# Reading a nanobody interface on a DUF3467 domain, one mutation at a time

The target is a DUF3467 domain-containing protein from the Bacteroidota/Chlorobiota group. The binder is a nanobody, a single antibody domain that reaches its target mainly through three loops, CDR1, CDR2 and CDR3. Every structure and every outcome described here is computed, not measured, so whether any of these designs binds in reality is unknown.

Target sequence: MTLIEAERHENIVTVTTDTKKRMYAVIHLAVPAGFDPSDFDLTRVGAQSWTLTFDDATTAHRFKRLMDEAERLVAQESSKVAP

Starting nanobody: EVQLVESGGGLVQPGGSLRLSCAASGGTSSSGFMGWFRQAPGKEREFVAAIWVLEGLTAYADSVKGRFTISADNSKNTAYLQMNSLKPEDTAVYYCAKKRPGSPPDWGQGTLVTVSS

This is the structural model for those sequences.
């Protein structure tokens, strides 16, 4: 089950989350990592999907890596369920 | 060209409240973000709160969550920051920012908030 899905095309990352609350968490995670709201455009493209547009592809790639790491951590937490 | 004017700063005791306002003029688009950043002496500017009215999202820094509330009045092109339960560590110059899609952010001149007994 993918809780945070992020797809990058050039300077744009499309983020889809399992809930809107998780999108709040995505923004909350991104800010201390150096992706504050002054550095990107955010547009809703679906019920739980948003595009983030950055100044350049390098920054977008950095954001995508952050999202992939966040999904790995969430998936890792889910796999810790005891038998 | 968007011009941003902050107001509402001042001196307040710990535990007190202030309400900051940021009035935007020049650009009337409701899309994009409006928000607040702050810079304390000797520190880097840090994010405080943001609102994307059309997207239905708000965001807050951990240090202010539960104490500060951002809101907007689009008919007045104005954003507000209600600051409750103020602490000395909230002392800073508070800057308003507005980011329209496809443009660099616009910044206000800043309003000083001092929290001291």
């Amino acid at each position: 089950m993918t809780l945070i899905e992020a797809e990058r095309h050039e300077n744009i990352v499309t983020v889809t989350t399992d809930t809107k609350k998780r999108m709040y968490a995505v923004i909350h995670l991104a800010v201390p990592a150096g992706f504050d709201p002054s550095d990107f455009d955010l547009t809703r493209v679906g019920a739980q999907s948003w595009t983030l547009t950055f100044d350049d592809a390098t920054t977008a790639h950095r954001f995508k890596r952050l999202m992939d790491e966040a999904e790995r951590l969430v998936a890792q937490e889910s796999s810790k369920v005891a038998p | 060209e968007v011009q941003l004017v902050e107001s509402g700063g001042g001196l307040v005791q710990p535990g007190g409240s202030l309400r900051l306002s940021c009035a935007a003029s020049g650009g009337t688009s409701s899309s994009g973000f409006m928000g607040w950043f702050r810079q304390a002496p000797g520190k880097e500017r840090e994010f405080v709160a943001a609102i994307w009215v059309l997207e239905g999202l708000t965001a807050y820094a951990d240090s202010v969550k539960g104490r500060f509330t951002i809101s907007a009045d689009n008919s007045k092109n104005t954003a507000y920051l209600q600051m409750n339960s103020l602490k000395p560590e909230d002392t800073a110059v508070y800057y308003c920012a507005k980011k329209r899609p496809g443009s660099p952010p616009d910044w206000g001149q800043g309003t000083l908030v001092t929290v001291s007994s």

Residues in both chains are numbered sequentially along the sequences shown.

In the starting model, the nanobody covers a mostly nonpolar patch made of helix residues, such as the target's Tyr24, Ile27, Val31 and Pro37, and strand residues, such as its Phe40, Leu42 and Trp50. The binder's Phe33 in CDR1 and its framework Phe37 and Phe47 lie near Pro37. In CDR2, Trp52 touches Ile27, Pro37, Phe40 and Leu42, while Glu55 and Leu57 reach toward the strands. In CDR3, Lys99 forms a salt bridge with the target's Asp41, and Pro105 rests against Ser38.

Each round changes the best design so far, called the reference, and is judged against it.

## CDR1 beside Pro37 and Ser38

The first round tests Phe33 to Gln. The predicted effect is negative. In the reference, Phe33 lies against the target's Pro37 and Ser38. The model doesn't settle on a placement for Gln33, so its contacts can't be read. A likely reason is polarity: Gln is a poor replacement for a nonpolar ring next to a proline. Phe33 stays.

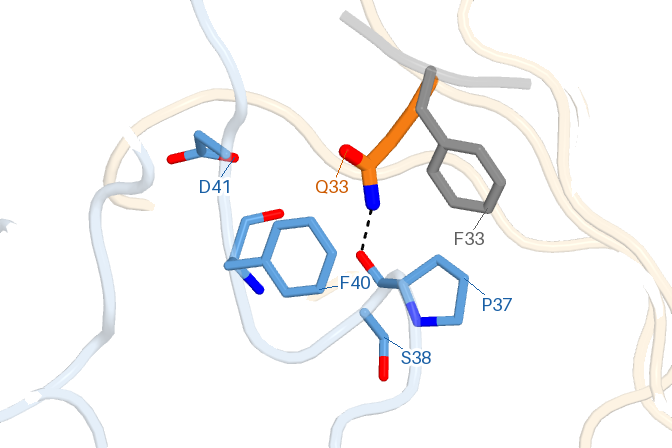
Phe33 to Gln near the target's Pro37, Ser38, Phe40 and Asp41, with the old side chain gray, the new one orange and the target's residues blue. Here and below, any dashes link polar atoms that lie close in one sampled model; a bond that most other predictions lack is treated as absent in the text.

The next round puts a larger ring in the same place, Phe33 to Trp. The predicted effect is roughly neutral, and the reference is unchanged. Trp33 keeps the contacts with Pro37 and Ser38, and its side chain adds a hydrogen bond to the backbone of Pro37. Meanwhile, the binder's Glu55 loses its contacts with Leu42, Thr43 and Arg44. Perhaps the gain near Pro37 is offset by the loss at the strands.

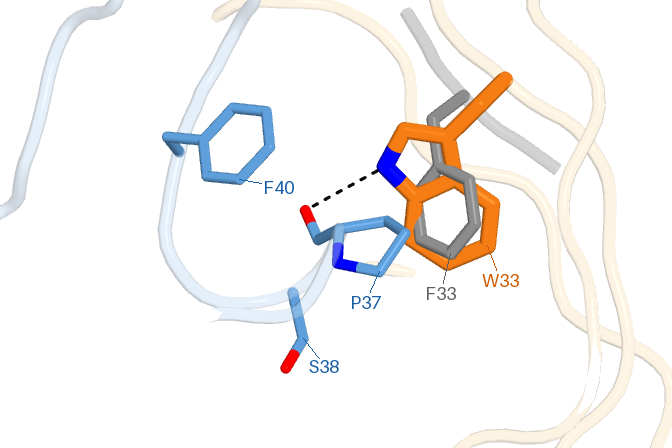
Phe33 to Trp near the target's Pro37, Ser38 and Phe40.

## CDR2 against the strands

Glu55 to Leu comes next, and it is expected to bind about as well as the reference, which stays as it is. Glu55 touches Leu42, Thr43 and Arg44 on the target. Leu55 keeps Leu42 and gains Trp50, but gives up the other two, and the neighboring Leu57 loses its own contact with Leu42. The nonpolar side chain seems to trade one set of neighbors for another without a clear benefit.

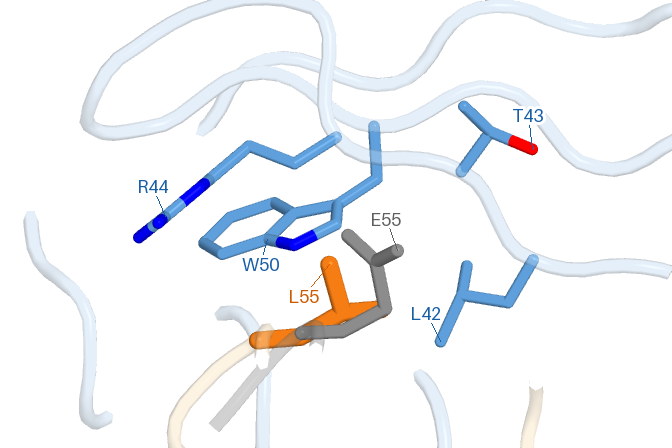
Glu55 to Leu near the target's Leu42, Thr43, Arg44 and Trp50.

Two positions along, the mutation is Leu57 to Tyr. This variant is expected to be a weaker binder, so Leu57 is kept. Leu57 sits among the target's Tyr24, Leu42 and Trp50, a mostly nonpolar setting. Tyr57 has no reliable position in the model. Tyr is bulkier than Leu and carries a polar hydroxyl, and either property could make it a poor fit here.

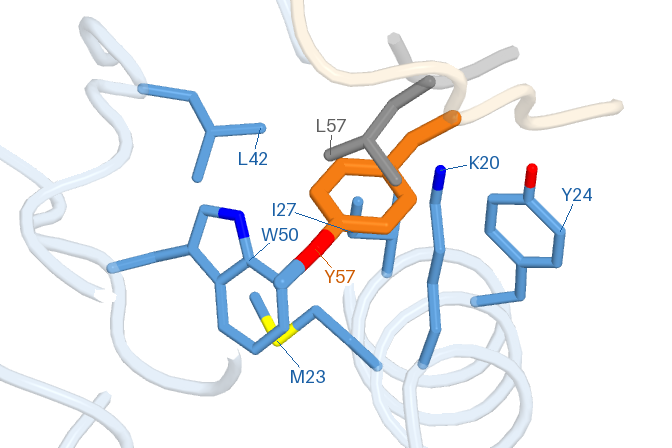
Leu57 to Tyr near the target's Lys20, Met23, Tyr24, Ile27, Leu42 and Trp50.

## CDR3 opposite Asp41

In CDR3, the mutation is Lys99 to Trp. The predicted effect is negative, and large. Lys99 lies along Ser38, Asp39 and Phe40 of the target, and its positive charge pairs with the negative charge of Asp41. Trp99 can't be placed with confidence, but whatever its position, it has no charge to offer Asp41. That missing charge is the simplest explanation. Lys99 remains.

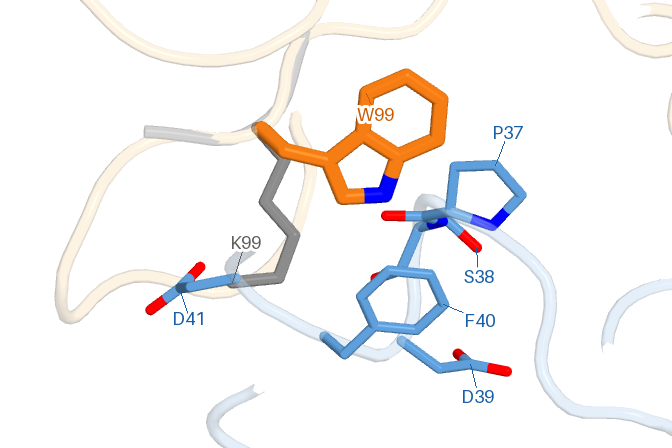
Lys99 to Trp, laid onto the earlier design's pose, near the target's Pro37, Ser38, Asp39, Phe40 and Asp41.

## CDR1 and CDR2 revisited

Back at position 33, this round tries Phe33 to Met. The predicted effect is positive, and large, so Met33 is carried forward. It touches the same two target residues as Phe33 did, Pro37 and Ser38. Elsewhere, the binder's Tyr60 loses a backbone hydrogen bond to His28, and Lys99 loses its contact with Phe40. The contact changes therefore don't account for the gain. One possibility is that Met, nonpolar but more flexible than an aromatic ring, adapts better to this surface.

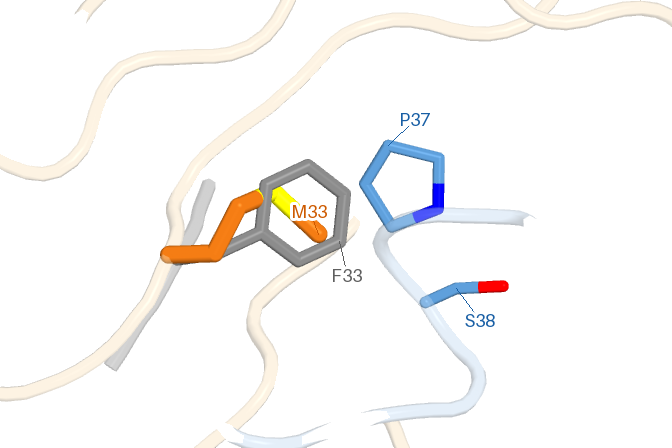
Phe33 to Met near the target's Pro37 and Ser38.

Position 55 also returns, this time as Glu55 to Trp. The variant is expected to be a stronger binder, and Trp55 joins the reference. In the Met33 design, Glu55 already touches Leu42, Thr43, Arg44 and Trp50. Trp55 keeps all four, and its backbone makes a hydrogen bond to Tyr24. The neighboring Gly56 gives up its backbone hydrogen bonds to Lys20 and Tyr24. Trp's large nonpolar surface probably suits this broad contact area better than Glu does.

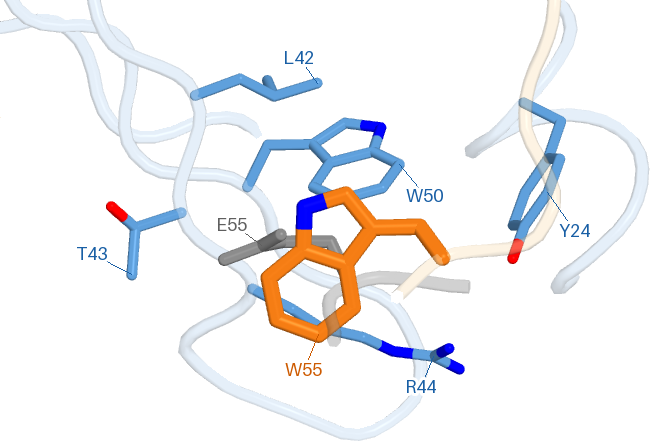
Glu55 to Trp near the target's Tyr24, Leu42, Thr43, Arg44 and Trp50.

## CDR2 and CDR3 together

This round makes four mutations at once: Gly56 to Met and Ala59 to Trp in CDR2, with Pro101 to His and Gly102 to Asn in CDR3. The combination is expected to be a much weaker binder, and none of it is kept. Before the change, Gly56, Ala59 and Pro101 make only slight contact with Tyr24, Val31 and Asp41 respectively, while the backbone of Gly102 hydrogen-bonds to Asp41. None of the four new side chains has a dependable position. All four are larger than the residues they replace, so crowding is plausible, but this round can't show which mutation does the harm.

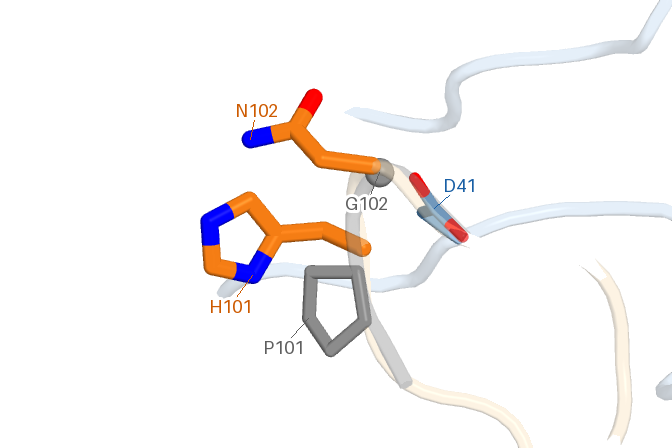
Pro101 to His and Gly102 to Asn, laid onto the earlier design's pose, near the target's Asp41.

## The CDR3 prolines and Trp52

Pro101 is now changed alone, to Gly. The predicted effect is strongly negative, and Pro101 stays. The backbone of Gly101 does gain a hydrogen bond to Asp41, but that of Gly102 loses one to the same residue, and Lys99 shifts its salt bridge from Asp41 to Asp55 on the target. Gly is much more flexible than Pro, so the loop may no longer hold its arrangement around Asp41.

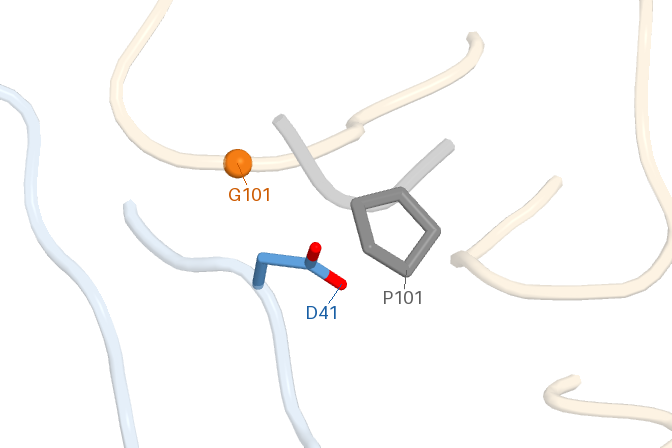
Pro101 to Gly near the target's Asp41.

Further along CDR3, the mutation is Pro105 to Asn. It is expected to weaken binding a great deal, and the reference doesn't change. Pro105 rests against the target's Ser38, whereas Asn105 has no clear placement. Asn is polar and lacks proline's rigid ring, which may leave this part of the loop less well held.

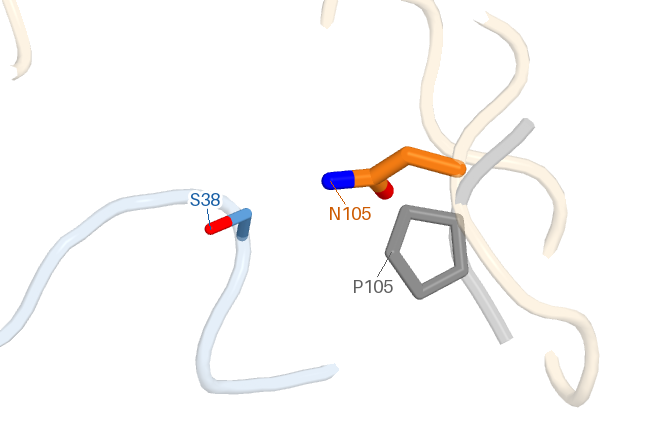
Pro105 to Asn near the target's Ser38.

In CDR2, Trp52 to Phe swaps one aromatic residue for another. The variant is predicted to be a far weaker binder, so Trp52 stays. Trp52 spans Ile27, Pro37, Phe40 and Leu42, linking the target's helix side to its strands. No trustworthy position emerges for Phe52. Since both residues are aromatic, the smaller size of Phe is the likelier problem.

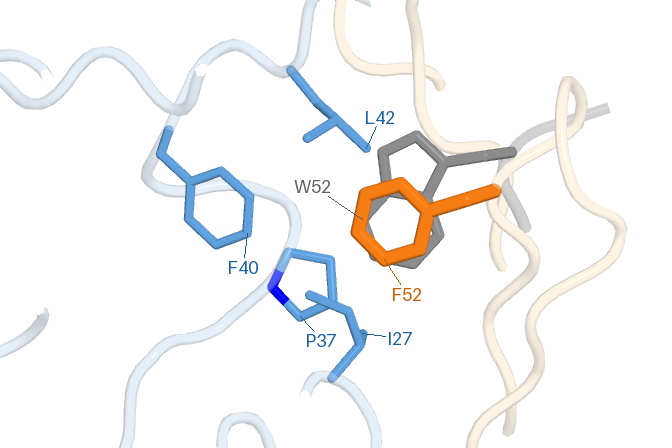
Trp52 to Phe near the target's Ile27, Pro37, Phe40 and Leu42.

Position 105 is tested again with Pro105 to Tyr. Once more the predicted effect is negative, and large, and Pro105 is retained. The model gives no firm location for Tyr105, so its contacts stay unknown. Tyr is much bulkier than Pro, and there may be no room for it beside Ser38.

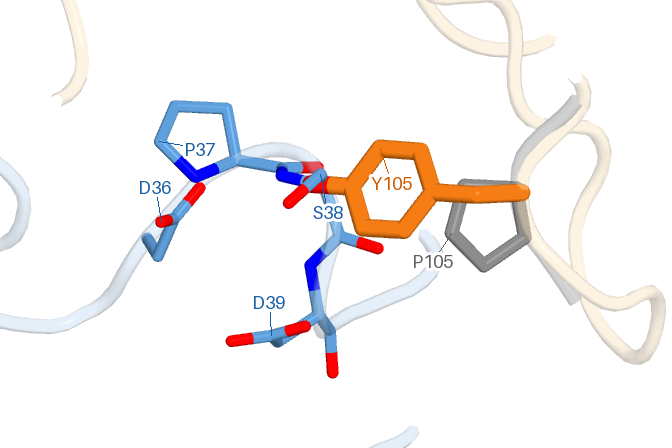
Pro105 to Tyr, laid onto the earlier design's pose, near the target's Asp36, Pro37, Ser38 and Asp39.

## CDR2 beside His28 and Val31

Ala59 to Pro is the next mutation. The predicted effect is positive, and Pro59 enters the reference. Ala59 only grazes the target's Val31, while Pro59 rests against both His28 and Val31. The binder's Phe37 also gains contact with Pro37. Pro offers more nonpolar surface than Ala while staying compact, which fits the added contacts.

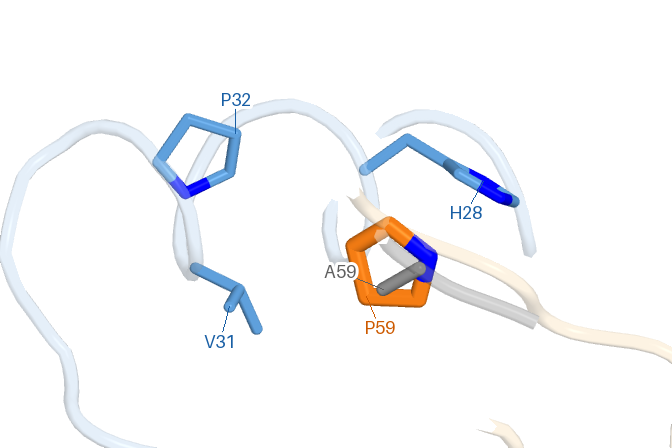
Ala59 to Pro near the target's His28, Val31 and Pro32.

## CDR1 and CDR3 once more

With Met now in place at position 33, Trp is tried there again, as Met33 to Trp. This variant is expected to be a weaker binder, and Met33 is kept. Trp33 still touches Pro37 and Ser38, and its side chain hydrogen-bonds to the backbone of Pro37. However, Phe37 loses Pro37, and Lys99 loses Ser38 and Phe40. The bulkier Trp may disturb its neighbors by more than its hydrogen bond repays.

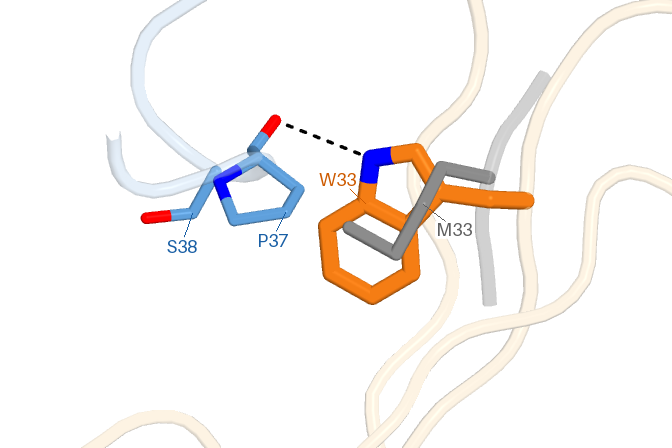
Met33 to Trp near the target's Pro37 and Ser38.

Gly102 to Ser follows in CDR3. The predicted effect is close to nil, and Gly102 stays in the reference. The backbone of residue 102 hydrogen-bonds to Asp41 before and after. Ser is small, so it probably leaves that backbone contact undisturbed.

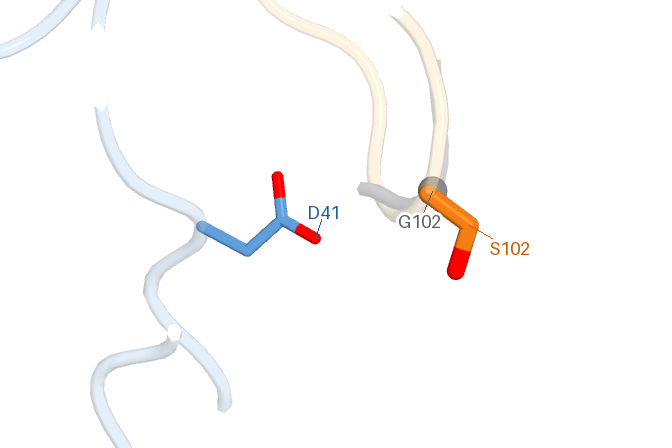
Gly102 to Ser near the target's Asp41.

## Positions across all three loops

This round combines Met34 to Arg in CDR1, Leu54 to Arg and Leu57 to Val in CDR2, and Arg100 to Asp in CDR3. Together they are expected to give a stronger binder, and all four are carried forward. Val57 keeps the neighbors of Leu57: Tyr24, Ile27, His28 and Trp50. Positions 34 and 54 have no steady contact with the target in either version, and position 100 only skims Asp41. The side chain of Trp55 gains a hydrogen bond to the backbone of Leu42, while Trp52 loses Ile27 and Lys99 loses Phe40. These mixed changes don't explain the gain, and it can't be assigned to any one mutation.

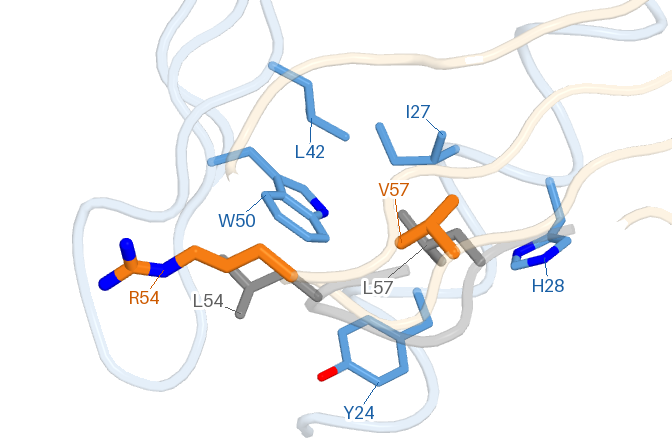
Leu57 to Val and Leu54 to Arg near the target's Tyr24, Ile27, His28, Leu42 and Trp50.

The design from this round is the best overall, and it is predicted to bind far more strongly than the starting nanobody. It carries Met33, Arg34, Arg54, Trp55, Val57, Pro59 and Asp100.

Best design: EVQLVESGGGLVQPGGSLRLSCAASGGTSSSGMRGWFRQAPGKEREFVAAIWVRWGVTPYADSVKGRFTISADNSKNTAYLQMNSLKPEDTAVYYCAKKDPGSPPDWGQGTLVTVSS

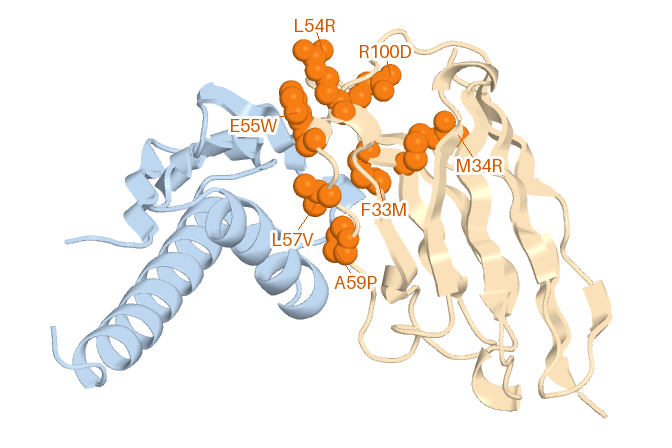
The whole complex, with the target in pale blue, the nanobody in pale orange and the side chains that differ from the start as orange spheres.

## What this target wants from a binder

The predictions favor a mostly nonpolar binder surface with one well-placed positive charge. Beside the target's Pro37 and Ser38, position 33 does best with Met; Phe and Trp are acceptable but weaker, and polar Gln is worse still. Position 52 calls for Trp, since even Phe falls far short. Position 55, over Leu42, Thr43, Arg44 and Trp50, favors a broad Trp, while Glu and Leu are about equal to each other.

Around Tyr24, Ile27 and Trp50, position 57 favors a compact nonpolar residue. Leu works and Tyr doesn't, while Val is supported only as part of a combination. Position 59 gains from Pro beside His28 and Val31; Trp there appears only in a poor combination, so its own effect is unknown.

In CDR3, the predictions favor keeping Lys99 opposite Asp41, along with Pro101 and Pro105, where every replacement tried comes with a large predicted loss, although His101 was tested only alongside other mutations. Position 102 tolerates Gly or Ser, both of which keep the backbone hydrogen bond to Asp41. The things to avoid are losing the charge at 99, loosening or crowding the CDR3 prolines, and trimming Trp52. The benefit of Arg34, Arg54 and Asp100 remains unresolved until each is tested alone.